# An antibody Fv against a bacterial thioesterase-like protein

An arginine near the target's C-terminus stands out at this site: it projects from a helix and is met by side chains from both antibody chains. The target is a bacterial fluoroacetyl-CoA-specific thioesterase-like domain-containing protein, and the binder is an Fv.

Target sequence: MPNIQIGLKGEEEMVVGRLDLASMMGNIGAEVLSTHRVVLLMELAARNAIKTCIPEGMMTVGTFIRIQHLAASPLGSKVHAEAFLKKVDGRKLVFDVIARDEFEKIAEGENEQLMVSINKFLERVERKTIKKV

Starting design: VH: QVQLQQSGPRLVRPSQTLSLTCAISGDSVTNSKFLWSWIRQSPSRGLEWLGRTLYLGRWHNDYAVSVKSRITVNPDTSRNQFTLQLNSVTPEDTALYYCARMYDDVMEQEVEDEYWGQGTLVTVSS VL: QSALTQPASVSGSPGQSITISCTGTSSNIGKYSDVSWYQQHPDKAPKVLLYEVSNRRSGVSSRFSGSKSGNTASLTISGLQAEDQADYHCSSAAAKFQMVFGGGTKLTVL

The two are predicted to dock like this:
């Protein structure tokens, strides 16, 4: 993977909308950014770090995510995630991920992605498809 | 250490069935990471992939279009081997036949090695 | 006729670089990244040098490199050595769970 080097950085940002709130997950009255939306933002940041470096016919698939959600962000908050490629180990890409709102760091963690062949990945998935008559 | 040991007849008459066995040591034919494959080689056609079998919840078989109507690849879990059967052979089926363990693309960090059997020269002649 | 087209032979002198081409179609090399290169010495089974276009198997010299552009894959051998004299084969995945090989290239080291 000649163009994928330690230190690559990706970013993504969002503004917290009503569909991003913990109240949508059943936490009545919790009008704060839900954890799974922070995970999504961080994963997008990691994907952005490498999207121009992926060889033709290859893709990355997520294999591991660890996150600590450290602070709440209210509706309307601007939230920014960054991902830093810290290790390349064979096909495995390991990222440090962080997220901040306008006030503080709100999350940190680690994301791992695996470089795979698109055709072989999808063919293996196809073998698991239940055939209907 | 993975080894593939081939066996089978070296002479087959036209219209008969060619039957070869590939015995596996150091791994299992049910290991879902691998495709258990048959390839042949002749001076006129070079290397030619014939087919493979894979265990993933059930047995899956893929066959080359050119031989699809005549080929069967059969796994045998009790003997840890897989066989090639090629029906209705002609002299054009004369070739050096190989079995091979080929890695399927699972979501693992390391890509596993590919192993080939020693080869079996099969002559189809009357 | 082989599904992938390779030159029948290529030659070079020790220390030179040579390239072997492997041309397919939009239904194999043009679509799939599962492209491999094999080295075969006389009376031996083929040995995988490269997989997924450019990835070297363990123990394969960095003198061997691979690339593809459109429907053509290429194997390049730099710093040619006498022991590189062998047959070289390419392979590719193809649609509907198929695998196809090239016709092979005999490399002669002069």
């Amino acid at each position: 993977m000649p163009n994928i080097q330690i230190g690559l950085k990706g970013e993504e940002e969002m503004v917290v909308g009503r569909l991003d709130l913990a109240s949508m997950m059943g936490n009545i009255g919790a009008e704060v950014l839900s954890t799974h939306r922070v995970v999504l933002l961080m994963e997008l940041a990691a994907r952005n770090a490498i999207k121009t470096c992926i060889p033709e016919g290859m893709m990355t698939v997520g294999t591991f995510i660890r996150i600590q959600h450290l602070a709440a962000s209210p509706l309307g908050s601007k939230v920014h995630a960054e991902a830093f490629l810290k290790k390349v180990d064979g096909r495995k890409l390991v990222f440090d991920v962080i997220a901040r709102d306008e006030f503080e760091k709100i999350a940190e963690g680690e994301n791992e992605q695996l470089m795979v062949s698109i055709n072989k990945f999808l063919e293996r998935v196809e073998r698991k498809t239940i055939k209907k008559v | 250490q993975v080894q593939l040991q081939q066996s089978g007849p070296r002479l087959v008459r036209p219209s008969q069935t060619l039957s070869l066995t590939c015995a596996i040591s150091g791994d299992s034919v049910t290991n879902s990471k691998f495709l258990w494959s048959w390839i042949r080689q002749s001076p006129s056609r070079g290397l030619e992939w014939l087919g493979r079998t894979l265990y993933l919840g059930r047995w899956h078989n893929d066959y080359a279009v050119s031989v699809k109507s005549r080929i069967t690849v059969n796994p045998d879990t009790s003997r840890n081997q897989f066989t090639l059967q090629l029906n209705s052979v002609t002299p054009e089926d004369t070739a050096l036949y190989y079995c091979a363990r080929m890695y399927d693309d699972v979501m693992e960090q390391e890509v596993e090695d590919e192993y080939w059997g020693q080869g079996t020269l099969v002559t189809v002649s009357s | 006729q082989s599904a992938l087209t390779q030159p029948a032979s290529v030659s070079g002198s020790p220390g030179q670089s040579i390239t072997i081409s492997c041309t397919g179609t939009s239904s194999n090399i043009g679509k799939y990244s599962d492209v491999s290169w094999y080295q075969q010495h006389p009376d031996k089974a083929p040995k995988v040098l490269l997989y997924e276009v450019s990835n070297r198997r363990s123990g394969v010299s960095s003198r061997f490199s691979g690339s593809k552009s459109g429907n053509t894959a290429s194997l390049t051998i730099s710093g040619l050595q006498a022991e590189d004299q062998a047959d070289y084969h390419c392979s590719s995945a193809a649609a509907k769970f198929q695998m196809v090989f090239g016709g092979g290239t005999k490399l002669t080291v002069l």

All structures and binding effects here are computed from modelled interfaces, and none is measured. Antibody residues carry H: or L: and are numbered sequentially along each chain; target residues have no prefix.

That arginine is R127. It lies against H:L54, H:L56, H:H60 and L:F97, forms a salt bridge with H:D62, and sits near the positive H:R52. CDR-H3 reaches from R124 on the same helix to the loop bearing R91. Each variant is made from, and compared with, the incumbent, the best design so far.

## H:R52Y/L:S33Q

The predicted consequence of H:R52Y/L:S33Q for complex formation is a loss. In CDR-H2, tyrosine replaces the like charge beside R127 with a hydrogen bond, which looks favorable. In CDR-L1, however, serine hydrogen-bonds to S117 and the G57 backbone, whereas glutamine only rests against M58. Those lost bonds may outweigh the gains, including new salt bridges elsewhere, but the mutations cannot be separated.

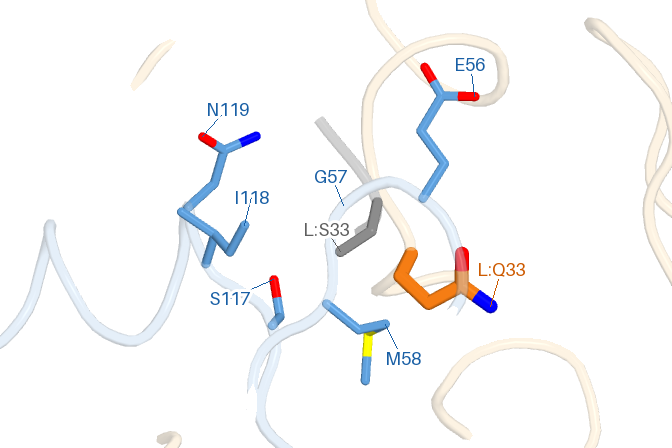
L:S33Q near G57, M58 and S117, with the old side chain gray, the new one orange and target residues blue. Here and below, any dashes link polar atoms that lie close in one sampled model; the discussion ignores those that don't recur across predictions.

## L:S33Q/L:N55Y

Incorporating L:S33Q/L:N55Y is predicted to boost affinity. Glutamine again gives up the serine's hydrogen bonds. In CDR-L2, where asparagine has no stable contact, tyrosine lies against M1, G90 and R91, while H:V111 leaves R91. The added aromatic surface is a plausible source of the gain, though it is not tested alone. Both mutations pass into the new incumbent.

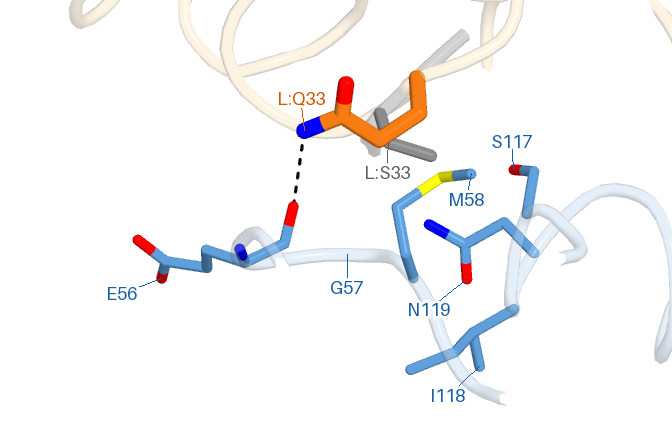
L:S33Q with G57, M58, S117 and N119.

## H:L54W/H:D105S

Against the target, H:L54W/H:D105S is predicted to perform far worse than the incumbent. It replaces a CDR-H2 leucine touching R127 and a CDR-H3 aspartate that pairs with R91 and touches K120. The variant cannot be placed reliably on the target, so crowding by tryptophan and loss of a complementary charge remain conjectures.

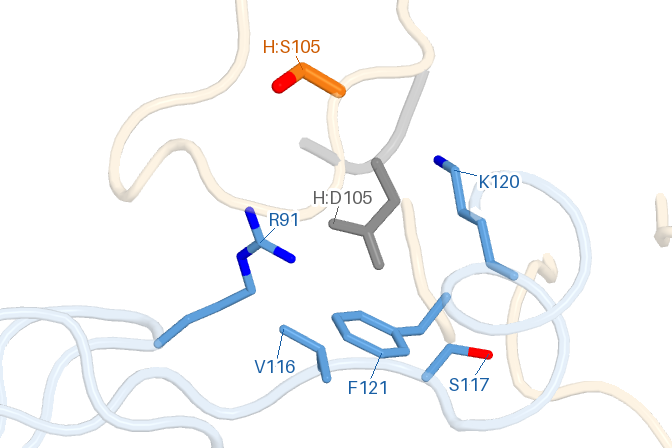
H:D105S with R91, S117 and K120.

## H:R52E/L:Y55D

For H:R52E/L:Y55D, the computed effect on binding is a loss. Acids beside arginines sound attractive, but H:E52 only grazes R127, and L:D55 trades the tyrosine's contacts with M1, G90 and R91 for a marginal one with R91. Charge without close pairing apparently cannot replace that packing, even with L:K96 now bridging to E126.

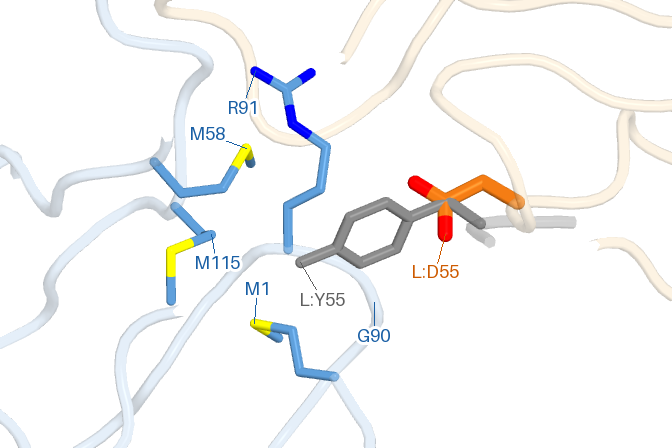
L:Y55D with M1, G90 and R91.

## H:Q109E

Incorporating H:Q109E is expected to leave affinity about the same. This CDR-H3 glutamine lies against K92; glutamate keeps the contact and adds a salt bridge, but also brings its charge close to D89. Attraction and repulsion probably cancel.

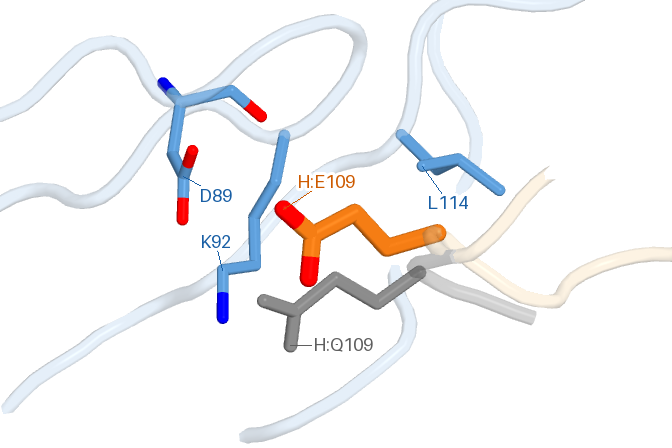
H:Q109E with D89, K92 and L114.

## H:H60D/H:D104Y

The H:H60D/H:D104Y variant binds worse than the incumbent in the prediction. In CDR-H2, aspartate turns the histidine's contact with R127 into a salt bridge. In CDR-H3, tyrosine spreads over K120, R124 and R127 and adds hydrogen bonds, but forfeits the salt bridge to R124. H:L56 also loses R127, and L:Y32 its hydrogen bond to E123. The new contacts seem to be worth less than those they displace.

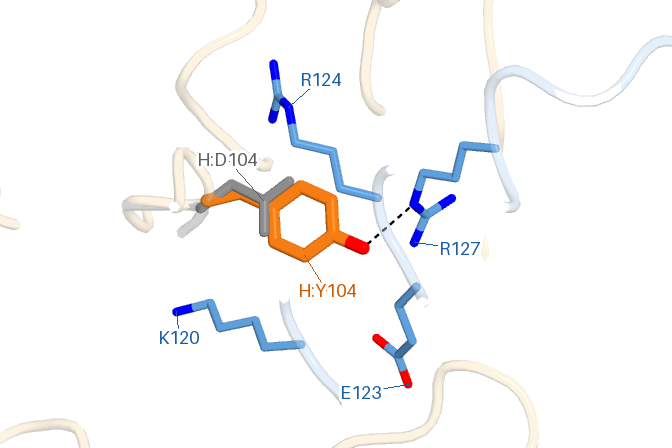
H:D104Y with K120, R124 and R127.

## H:L54I/H:Q109E

H:L54I/H:Q109E makes essentially no difference to predicted complex formation. Isoleucine touches R127 as leucine does, suggesting that a similar aliphatic group is tolerated. Glutamate again bridges to K92 and again meets an acid, this time E112, which may offset the benefit.

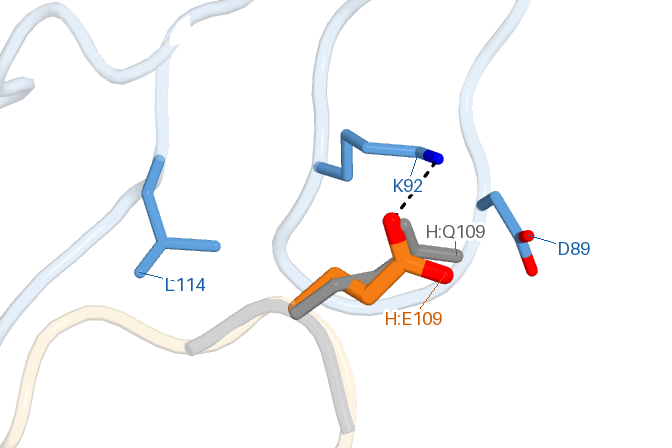
H:Q109E beside D89, K92 and L114.

## L:K31H/L:F97E

Incorporating L:K31H/L:F97E is predicted to reduce affinity sharply. In the incumbent, L:K31 of CDR-L1 makes a backbone hydrogen bond to N119, and L:F97 of CDR-L3 lies across E123, E126 and R127. No dependable model of the new complex emerges. Putting a carboxylate in place of a ring beside two glutamates is the obvious suspect, although the histidine may contribute.

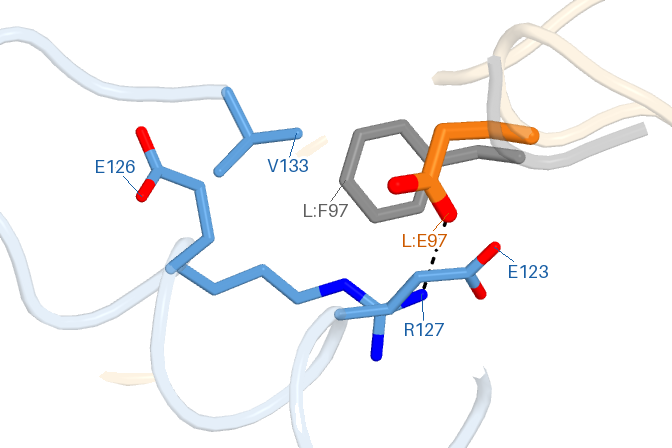
L:F97E with E123, E126 and R127.

## H:L54Q/H:Q109K

Against the target, H:L54Q/H:Q109K is computed to fare far worse than the incumbent. The leucine against R127 becomes polar, and the glutamine against K92 becomes positive. Weaker packing and repulsion between lysines are both reasonable guesses, but the binding geometry is too uncertain to show either.

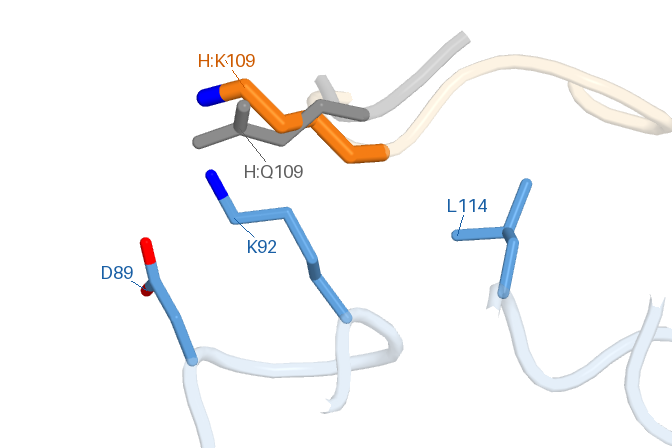
H:Q109K with D89, K92 and L114.

## H:D105E/L:A95G

The modelled consequence of H:D105E/L:A95G is a gain in binding. The longer CDR-H3 acid leaves R91 and K120 to form a salt bridge with R124. In CDR-L3, alanine has no persistent contact and glycine only brushes E123, but neighboring L:K96 now touches E123 and pairs with E126. Glycine may let the loop settle against the helix, although that pairing also appears in variants that bring no gain. Both mutations are carried forward.

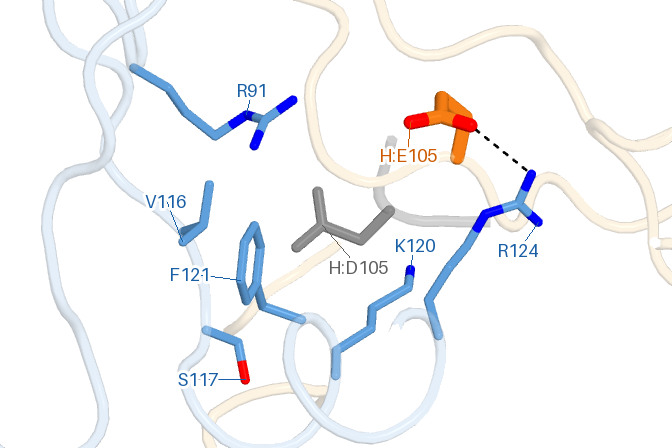
H:D105E with R91, K120 and R124.

## L:D34P

Incorporating L:D34P is not expected to alter affinity appreciably. The CDR-L1 aspartate touches K120, while proline touches S117. Nearby, L:Q33 loses G57 and M58 as L:Y32 picks up G57, so the loop seems to exchange contacts of similar value. The incumbent keeps its aspartate.

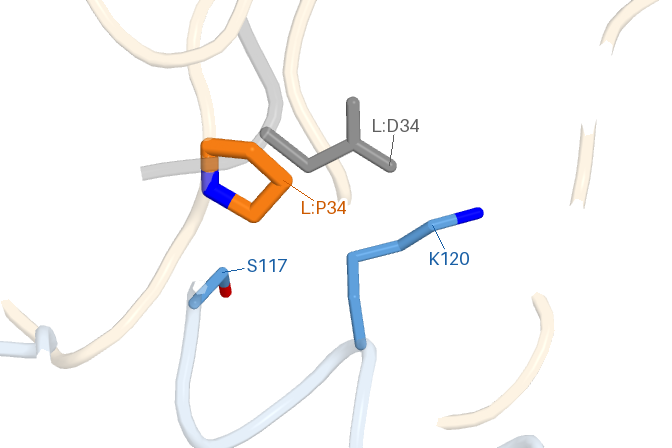
L:D34P with S117 and K120.

## H:L56W

The H:L56W variant is predicted to bind far worse than the incumbent. Tryptophan touches the same R124, R127 and K128 as the CDR-H2 leucine, and elsewhere L:F97 loses its backbone hydrogen bond to E123. These contacts do not explain so large a drop. Perhaps the bulky ring changes how the helix sits between the chains.

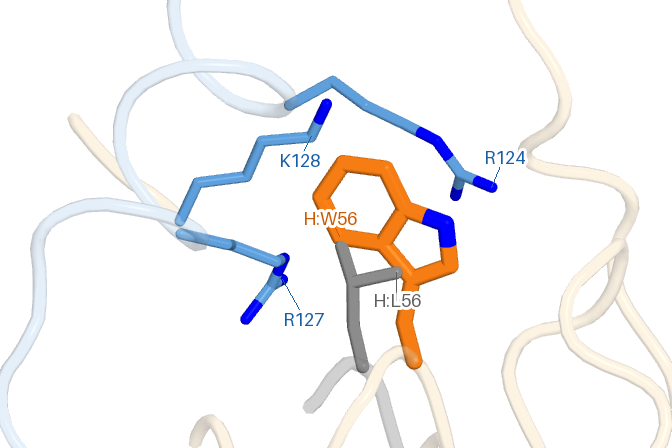
H:L56W with R124, R127 and K128.

## H:E105D

For the reversion H:E105D, the prediction is no real difference in binding. Aspartate gives up R124 and returns to pairing with R91 and touching K120, so either acid finds an arginine. Because L:G95 is still present, this suggests that the earlier gain owes more to L:A95G than to the longer acid. The incumbent retains glutamate.

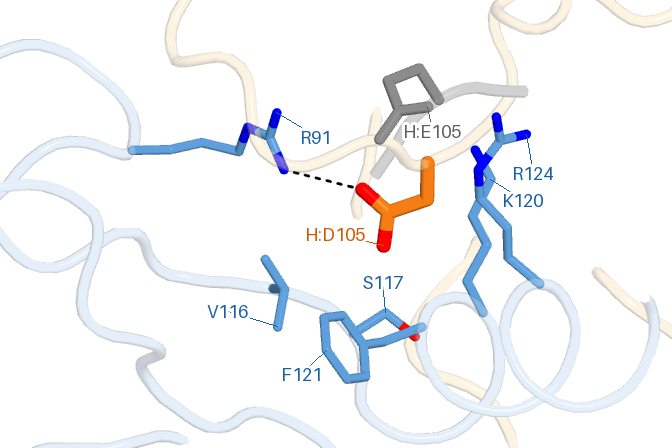
H:E105D with R91, K120 and R124.

## L:Q33A

Incorporating L:Q33A is predicted to raise affinity. Alanine keeps the glutamine's contacts with G57 and M58, and adjacent L:D34 gains hydrogen bonds to S117 and N119. Farther away, H:Q109 exchanges a hydrogen bond to K92 for a backbone one to R91. The smaller side chain probably lets CDR-L1 fit more closely, and the mutation is kept.

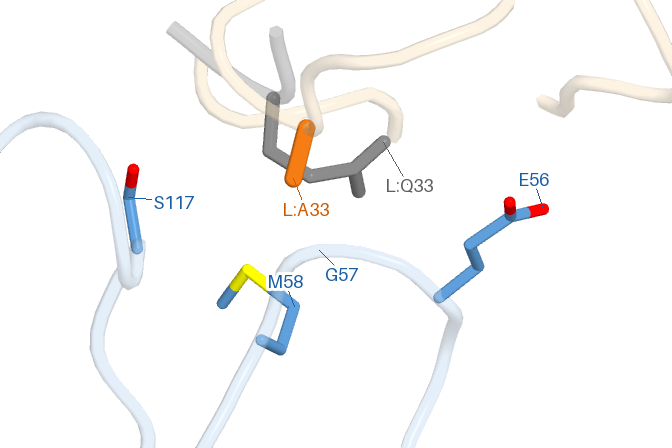
L:Q33A with G57, M58 and S117.

## H:D105E/L:S33A/L:N55Y/L:A95G

The best design of the series carries these four mutations. Its predicted binding is far better than that of the starting design, and its interface is modelled with confidence.

Final design: VH: QVQLQQSGPRLVRPSQTLSLTCAISGDSVTNSKFLWSWIRQSPSRGLEWLGRTLYLGRWHNDYAVSVKSRITVNPDTSRNQFTLQLNSVTPEDTALYYCARMYDEVMEQEVEDEYWGQGTLVTVSS VL: QSALTQPASVSGSPGQSITISCTGTSSNIGKYADVSWYQQHPDKAPKVLLYEVSYRRSGVSSRFSGSKSGNTASLTISGLQAEDQADYHCSSAAGKFQMVFGGGTKLTVL

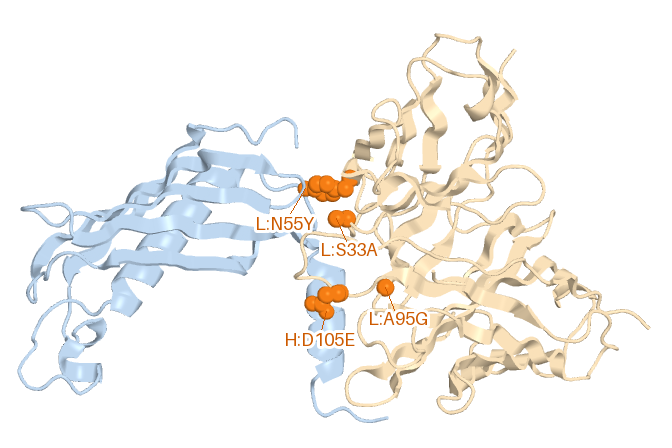
The whole final complex, with the target pale blue, the binder pale orange and side chains that differ from the start as orange spheres.

## What this target wants

Along the target helix, the predictions favor moderate hydrophobic side chains backed by acids. H:L54 and H:L56 cradle R127, H:D62 pairs with it, and H:D104 and H:E105 pair with R124; aspartate serves about equally at H:105. The ring of L:F97 covers E123, E126 and R127, with L:K96 bridging to E126 and glycine apparently helpful at L:95. H:V106 and H:M107 supply hydrophobic contact with F121, though neither is varied.

Away from the helix, the predictions favor alanine over glutamine at L:33, and designs with tyrosine at L:55 against M1 and R91. H:109, between D89 and K92, accepts glutamine or glutamate.

The clearest thing to avoid is tryptophan at H:56. Other warnings come from paired mutations and are less certain: bulky or polar residues at H:54, removing the acid at H:104 or H:105, lysine at H:109, and acids in place of the rings at L:55 and L:97.